# Mutating a nanobody against an Anaerococcus DUF2922 domain-containing protein

Target, possibly a single domain of the protein: MNTKILKLSFKDSKGKGKMVSINHPKADLNDQIVKSQMQAMVDSKVLQTKDEKVTGLNKAYMENISRDDFNLG

Starting nanobody (VHH): QVQLQESGGGLVQPGGSLRLSCAASGFTSSGSFMSWVRQAPGEGREWVSSINIILGAEFYAKSVKGRFTIARDNVKNTLYLLMDSLKSDDTAVYYCAKGPGPSPPYFDSWGQGTQVTVSS

Here is the predicted structure of the unmutated complex.
Amino acid sequence: MNTKILKLSFKDSKGKGKMVSINHPKADLNDQIVKSQMQAMVDSKVLQTKDEKVTGLNKAYMENISRDDFNLG
Amino acid sequence: QVQLQESGGGLVQPGGSLRLSCAASGFTSSGSFMSWVRQAPGEGREWVSSINIILGAEFYAKSVKGRFTIARDNVKNTLYLLMDSLKSDDTAVYYCAKGPGPSPPYFDSWGQGTQVTVSS
């Protein structure tokens, strides 16, 4: 079983990273699309709370998870 | 321009569920977010949930996280809000909005609203 998860990491004002995970990401993503939408999330302030401010981009990656099951009978 | 039409509101008992729909028609411009915002009687508008329609990232207000699910059908160009475990405090007119951000200054388009009433 293979699962792809798009992981978006942002810098915050407290030095902690903020992670957003997307299941079932689109197949036709590229660096520029991902970067531009991460910036839109920062600019829109959708990630911010009263006590926590997101200030920039950190990293983005596709996480691929495979599982091979043993047969226990 | 984009036109938004909400539906699916109604009267429901506490603990019940509803699914709201927002059909988008017309030319879809540069907005990256679709959102649900609600307004209870005598109160200001409260952001409920947003989705970034390019990447699929979902965002929820603290008051609804774990109870509401936002989703979008890209083929039908329809936004959904699945509301579970409804409480009387969820009673409001629910509006669908689209724009470059998830808050009123960034909304290009609004729907007319659909009434949700959670009562006895």

The site centred on a target helix carrying V34, Q37, A40, M41 and S44, flanked by strand residue I22 and loop residues L29, V46 and L47. The nanobody met this largely hydrophobic surface with all three CDRs, chiefly CDR2.

All structures and outcomes here were computed, and nothing was measured. Numbering is sequential along each chain, with no antibody scheme. Every mutation was in the binder, and each step was compared with the baseline, the best design up to that point.

## Step 1: L55W/P102Y

In CDR2, L55 lay against target L29, V34, Q37 and M41, while CDR3's P102 touched target S44 and V46. The double mutant ranked far lower and could not be placed reliably. Tryptophan may have been too bulky for the leucine's space, although tyrosine could also have contributed.

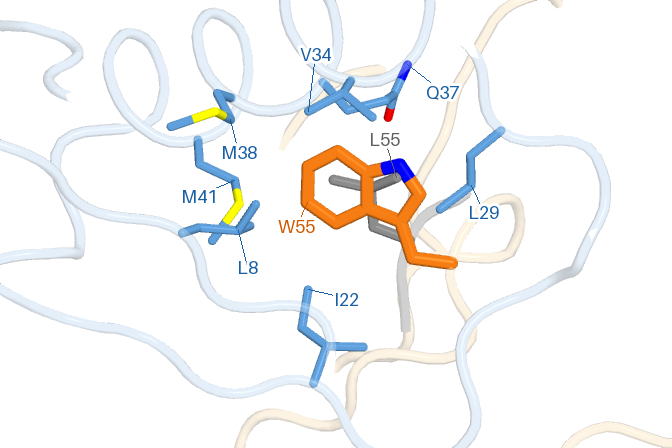
L55W near target L29, V34, Q37 and M41, with the old side chain gray, the new one orange and target residues blue. The close-ups each come from a single predicted structure, whose polar contacts are dashed; the text counts only contacts that most of the models share.

## Step 2: S32D/P102F

S32 in CDR1 hydrogen-bonded to target Q37, and P102 rested on target S44 and V46. Predicted binding was essentially unchanged. Aspartate kept the bond and phenylalanine kept proline's partners, suggesting some tolerance at both positions. Elsewhere, binder A57 lost target M41 and binder F59 lost target V46.

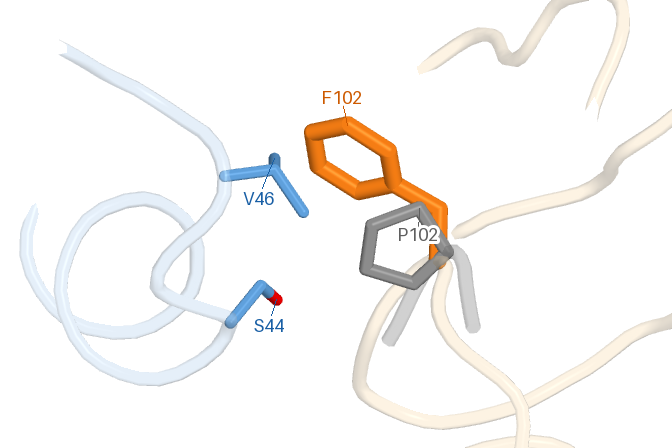
P102F beside target S44 and V46.

## Step 3: F33L/G101F

CDR1's F33 covered target A40 and M41, whereas G101 in CDR3 only grazed target S44. The modelled interaction got weaker. Binder F101 reached target D43 and S44, but L33 touched only target V46, and binder N52 lost target M41. The added contacts probably could not make up for uncovering the middle of the helix.

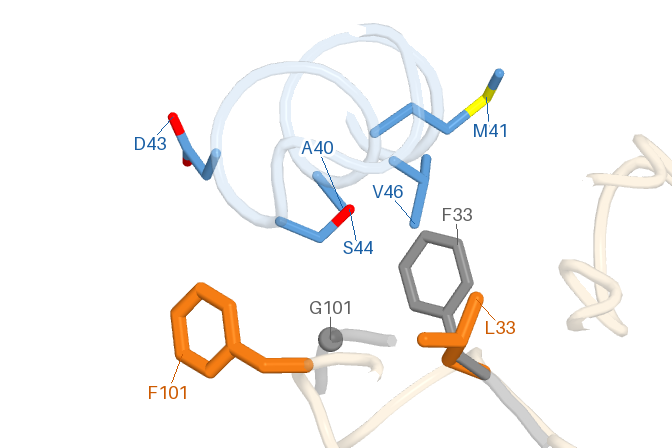
F33L/G101F with target A40, M41, D43, S44 and V46.

## Step 4: I54T/L55Y

I54 in CDR2 leaned on target Q37, and its neighbour L55 occupied the patch around target L29, V34 and M41. These mutations were predicted to impair binding severely. No dependable pose emerged, but a large ring tipped with a hydroxyl may have suited that oily patch poorly.

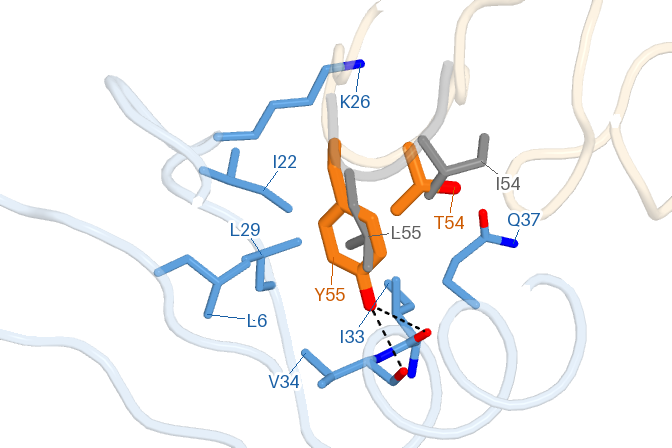
I54T/L55Y near target L29, I33, V34 and Q37.

## Step 5: A57F/P102N

The methyl group of CDR2's A57 met target I22 and M41, and P102 met target S44 and V46. This pair ranked far lower, with no settled binding geometry. Crowding at 57 or a polar amide beside target V46 could each have been responsible.

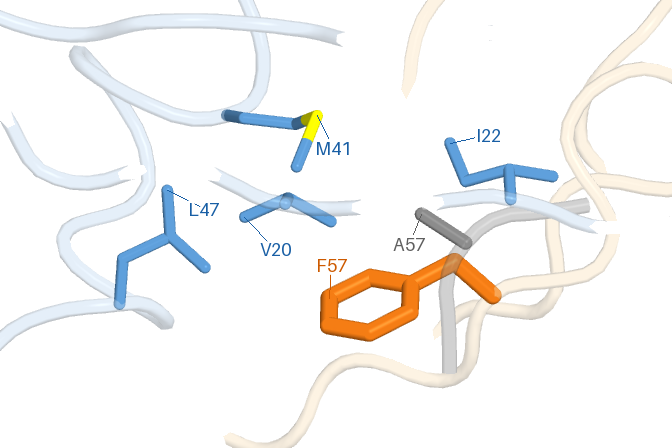
A57F among target V20, I22, M41 and L47.

## Step 6: F33L/N52H

F33 sat on target A40 and M41, while N52 in CDR2 hydrogen-bonded to target Q37 and touched M41. The modelled interaction became much weaker. Histidine preserved both partners, but leucine again touched only target V46, and binder A57 lost target M41. Poorer packing around that methionine was a plausible cause.

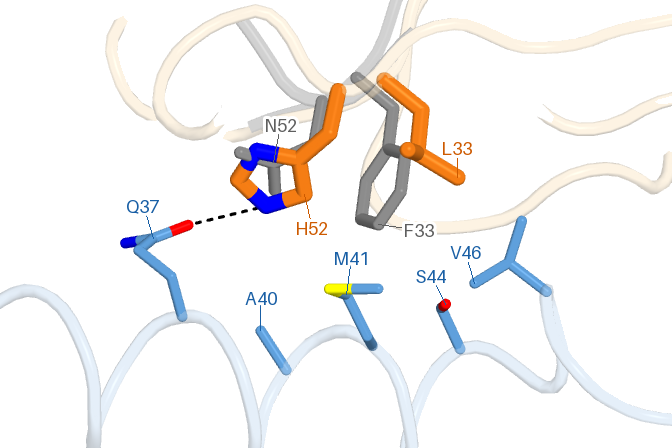
F33L/N52H with target Q37, A40, M41 and V46.

## Step 7: F33N/Y106D

F33 supplied the ring over target A40 and M41, and CDR3's Y106 merely brushed target D43 and S44. The variant ranked lower. Neither replacement held a consistent target contact, and a small polar amide was probably a poor substitute for the ring at 33.

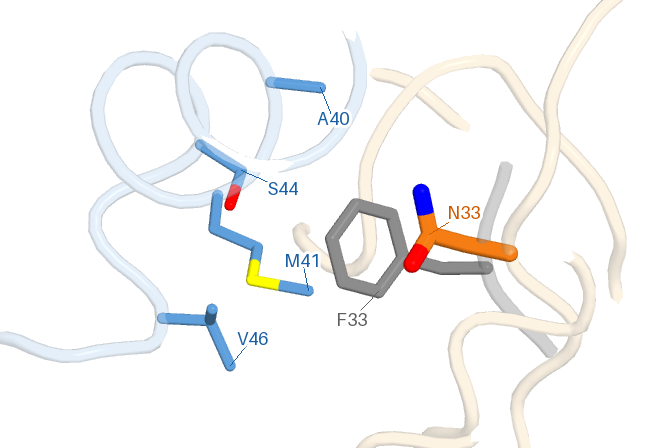
F33N near target A40, M41, S44 and V46.

## Step 8: F33M/A57I

Both old side chains touched target M41, with F33 also on target A40 and A57 on target I22. The mutations were predicted to impair binding. Isoleucine added target V20, but methionine met only target V46. Binder L55 traded target V34 for I22, and binder N52 and P102 also shed contacts. Hydrophobicity alone seemed insufficient to replace the flat ring.

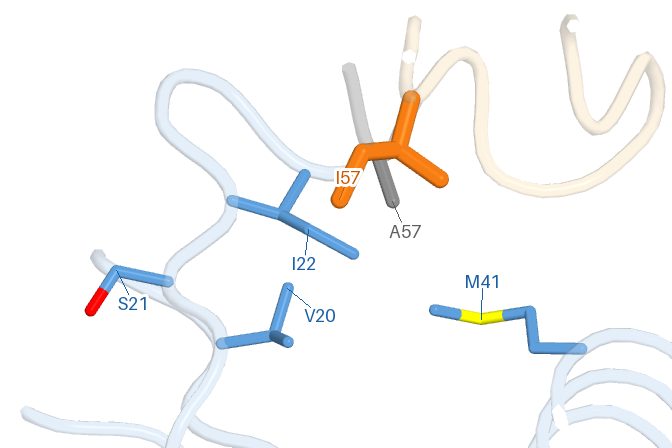
A57I against target V20, S21, I22 and M41.

## Step 9: S32R/L55A

S32 made its hydrogen bond to target Q37, and L55 spanned target L29, V34, Q37 and M41. The result ranked far lower and lacked a trustworthy pose. Alanine probably left the hydrophobic patch unfilled, though the long arginine may also have interfered.

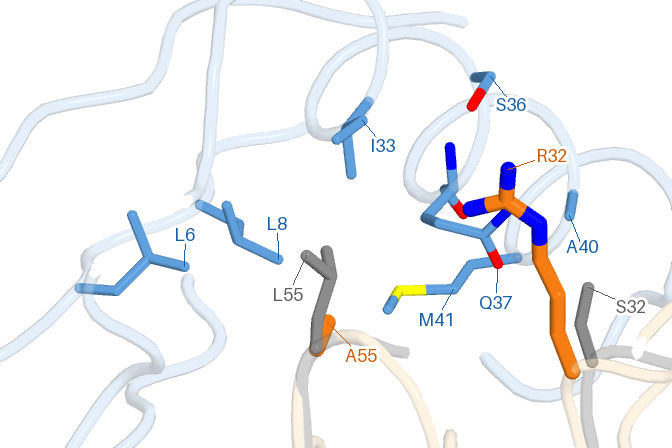
S32R/L55A laid onto the baseline's pose, near target L8, I33, Q37, A40 and M41.

## Step 10: I54Q/Y106D

I54 contacted target Q37, while Y106 skimmed target D43 and S44. The modelled interaction got stronger, and this became the baseline. Glutamine reached target I33 as well as Q37, and aspartate made no lasting contact. The longer reach along the helix may have helped, but neither mutation was tested alone.

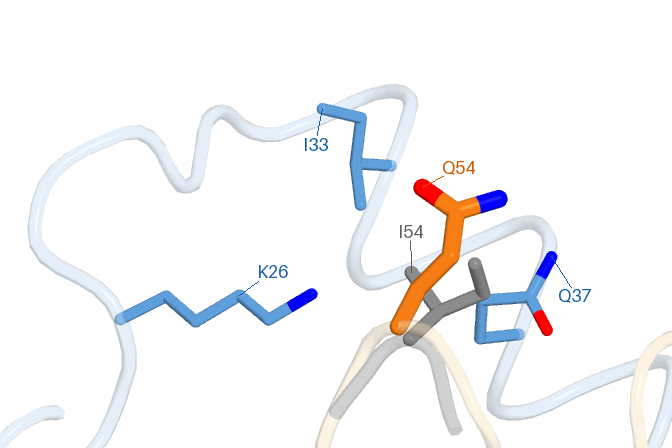
I54Q with target K26, I33 and Q37.

## Step 11: S32D/P102M

S32 now only grazed target Q37 and A40, and P102 still lay on target S44 and V46. The variant ranked about level and was not kept. Methionine added target M41 and a backbone hydrogen bond to S44. Binder F33 and F59 both lost target V46, however, which perhaps offset the gains.

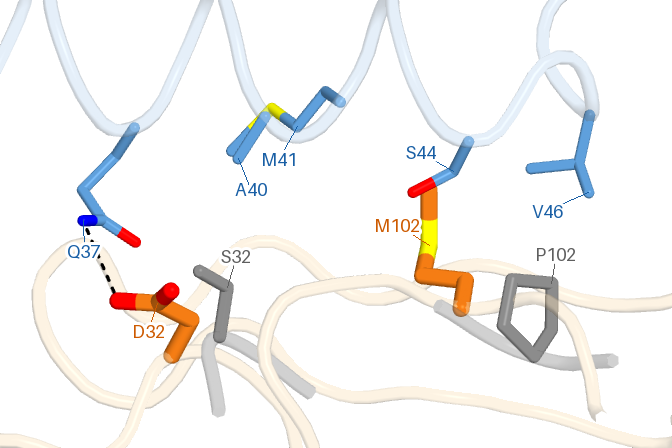
S32D/P102M with target Q37, A40, M41, S44 and V46.

## Step 12: N52E/A57Y

N52 bonded to target Q37, A57 touched target I22, and both bordered target M41. Together the mutations were predicted to impair binding greatly. The pose was uncertain, but a charge and a bulky ring so close to that methionine were plausibly hard to accommodate.

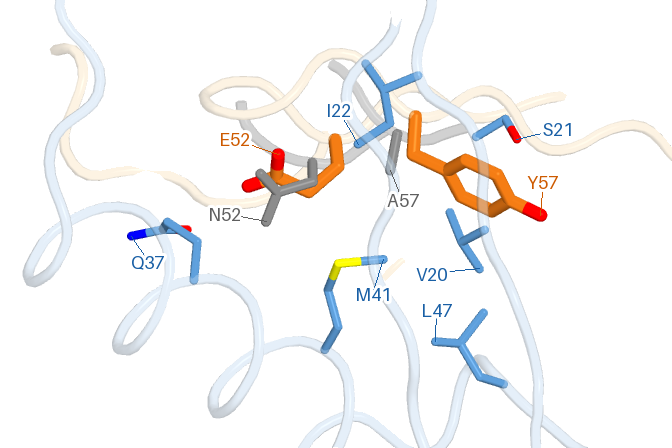
N52E/A57Y near target V20, I22, Q37, M41 and L47.

## Step 13: S32F/I53W

S32 made glancing contact with target Q37 and A40, as CDR2's I53 did with target K26. With both aromatic, the design ranked lower. Neither ring found much to touch. Binder L55 and N74 gained target L6 and K26 respectively, but binder F33 and N52 lost packing, which suggested an unhelpful shift.

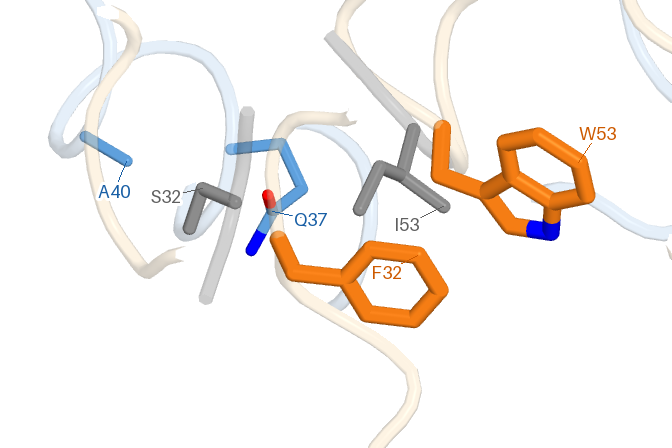
S32F/I53W with target Q37 and A40.

## Step 14: Q54I/G56L

Q54 lay along target I33 and Q37, and G56 in CDR2 scarcely reached target I22. The modelled interaction held about steady, so the baseline stayed. Isoleucine gave up target I33 while leucine picked up target K26, possibly an even trade.

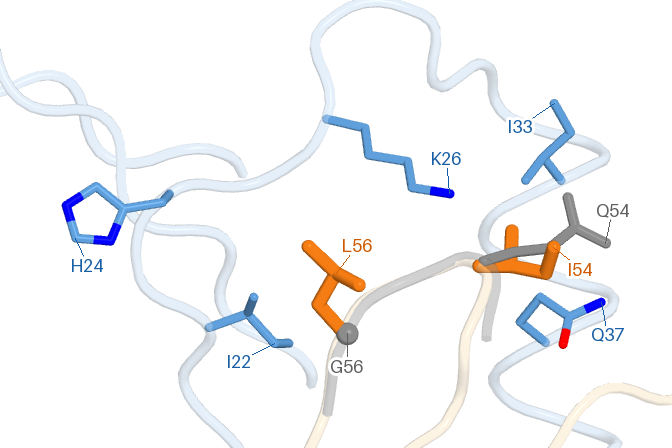
Q54I/G56L near target I22, H24, K26, I33 and Q37.

## Step 15: F33L/L55Q

In this baseline F33 covered target A40, M41, S44 and V46, and L55 retained target L29, V34, Q37 and M41. The mutant ranked far lower, and no convincing complex formed in the model. A polar group at 55 likely compounded the loss of the ring.

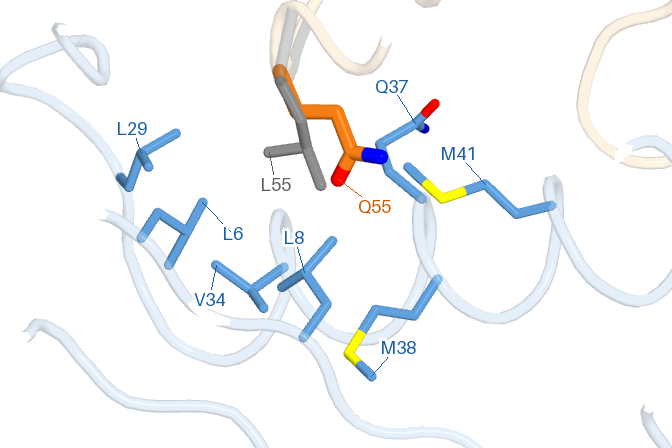
L55Q laid onto the baseline's pose, among target L8, L29, V34, Q37 and M41.

## Step 16: F59L/P102M

CDR2's F59 pressed on target M41, V46 and L47, and P102 on target S44 and V46. The pair was predicted to improve binding and was carried forward.

Leucine touched target V20, M41 and L47. Methionine spread over target M41, S44, V46 and L47, with a backbone hydrogen bond to S44. The binder's framework joined in, W47 meeting target V46 and L47, and K62 bonding to the backbone of target K50, although binder F33 and L55 lost some contacts. P102M had brought no gain alongside S32D, so the smaller residue at 59 may have let the target loop settle closer.

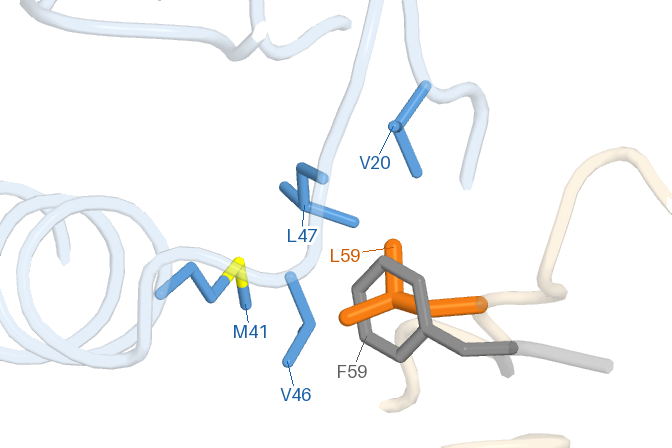
F59L with target V20, M41, V46 and L47.

## Step 17: Q54E/A57M

Here Q54 touched target Q37, and A57 touched target I22. The modelled interaction got much weaker. Glutamate kept its partner and methionine added target L8 and M41, but binder W47, N52 and L55 lost target L47, M41 and L29 respectively. Bulk at 57 may have pried the surfaces apart, though the new charge could also have mattered.

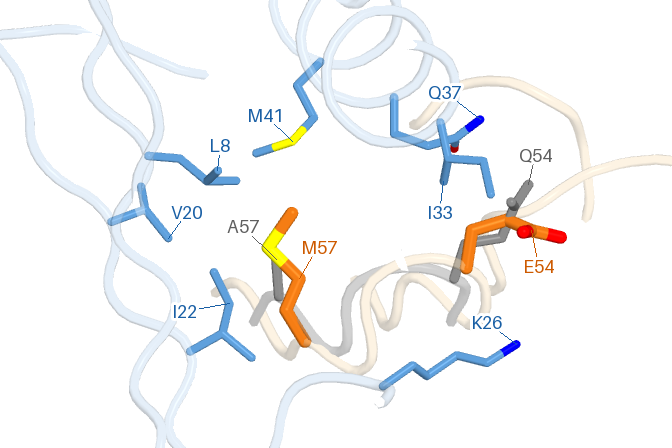
Q54E/A57M near target L8, I22, Q37 and M41.

## Step 18: Q54I/G56L

This pair returned on the baseline carrying F59L/P102M, where Q54 contacted target Q37 and G56 just brushed target I22. It ranked higher and became the baseline. Isoleucine held target Q37, and leucine lay against target K26, presumably along its aliphatic stretch. Unlike in step 14, there was no contact with target I33 to lose, which may explain the difference.

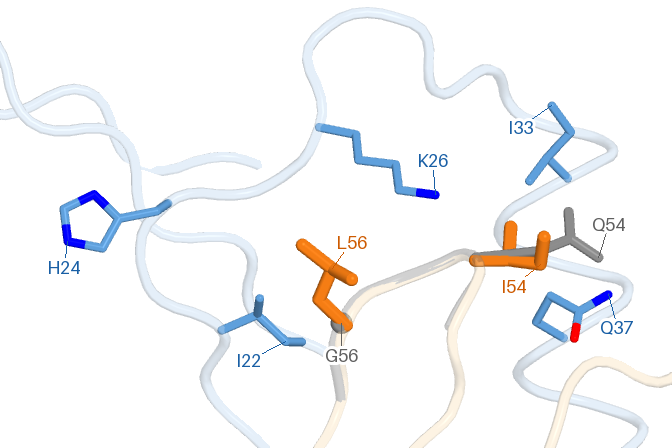
Q54I/G56L beside target I22, H24, K26, I33 and Q37.

## Step 19: L56D/D106E

L56 rested on target K26, and D106 hardly reached target S44. Predicted binding stayed much the same, and the mutations were not kept. Aspartate largely let go of target K26, though binder I54 gained a backbone hydrogen bond to it. Glutamate bonded to target S44 while binder S103 lost its bond there, so the changes may have cancelled.

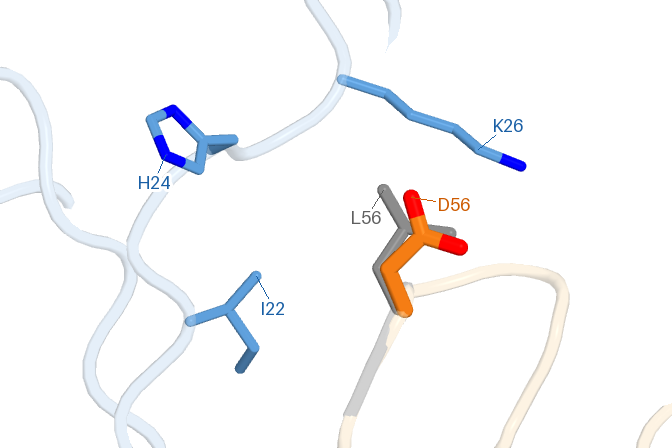
L56D near target I22, H24 and K26.

## The best design

The step 18 design ranked far higher than the start. It carried G56L/F59L/P102M/Y106D, with position 54 back at isoleucine.

Final sequence: QVQLQESGGGLVQPGGSLRLSCAASGFTSSGSFMSWVRQAPGEGREWVSSINIILLAELYAKSVKGRFTIARDNVKNTLYLLMDSLKSDDTAVYYCAKGPGMSPPDFDSWGQGTQVTVSS

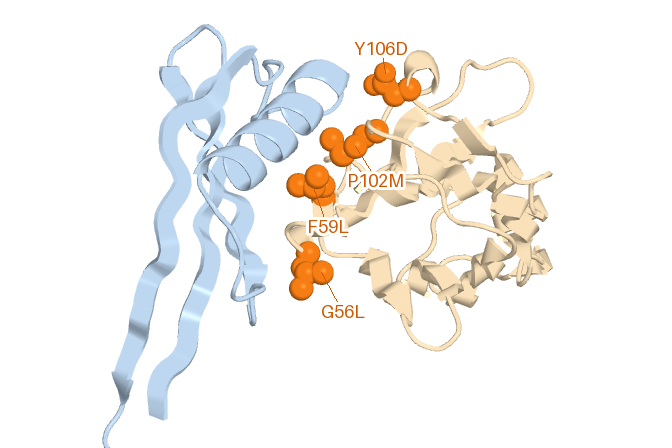
The final complex, with the target pale blue, the binder pale orange and side chains that differ from the start as orange spheres.

## What this target wants from a binder

The predictions favored closely fitted hydrophobic side chains around target M41. That meant keeping binder F33 over target A40 and M41, L55 among target L8, L29 and V34, and a small A57 against target I22. Binder L59 and a flexible M102, supported by framework W47, covered the target's V46 and L47 loop, while aliphatic I54 and L56 met target Q37 and K26.

Polar contacts bordered this core in the best model. Binder S32 and N52 hydrogen-bonded to target Q37, S103 bonded to the backbone of target S44, and K62 formed a salt bridge with target D51.

The predictions argued against replacing binder F33, N52 or L55, or enlarging A57. Every such variant ranked lower, although each carried a second mutation. Extra contacts appeared worthwhile only when the central packing largely survived.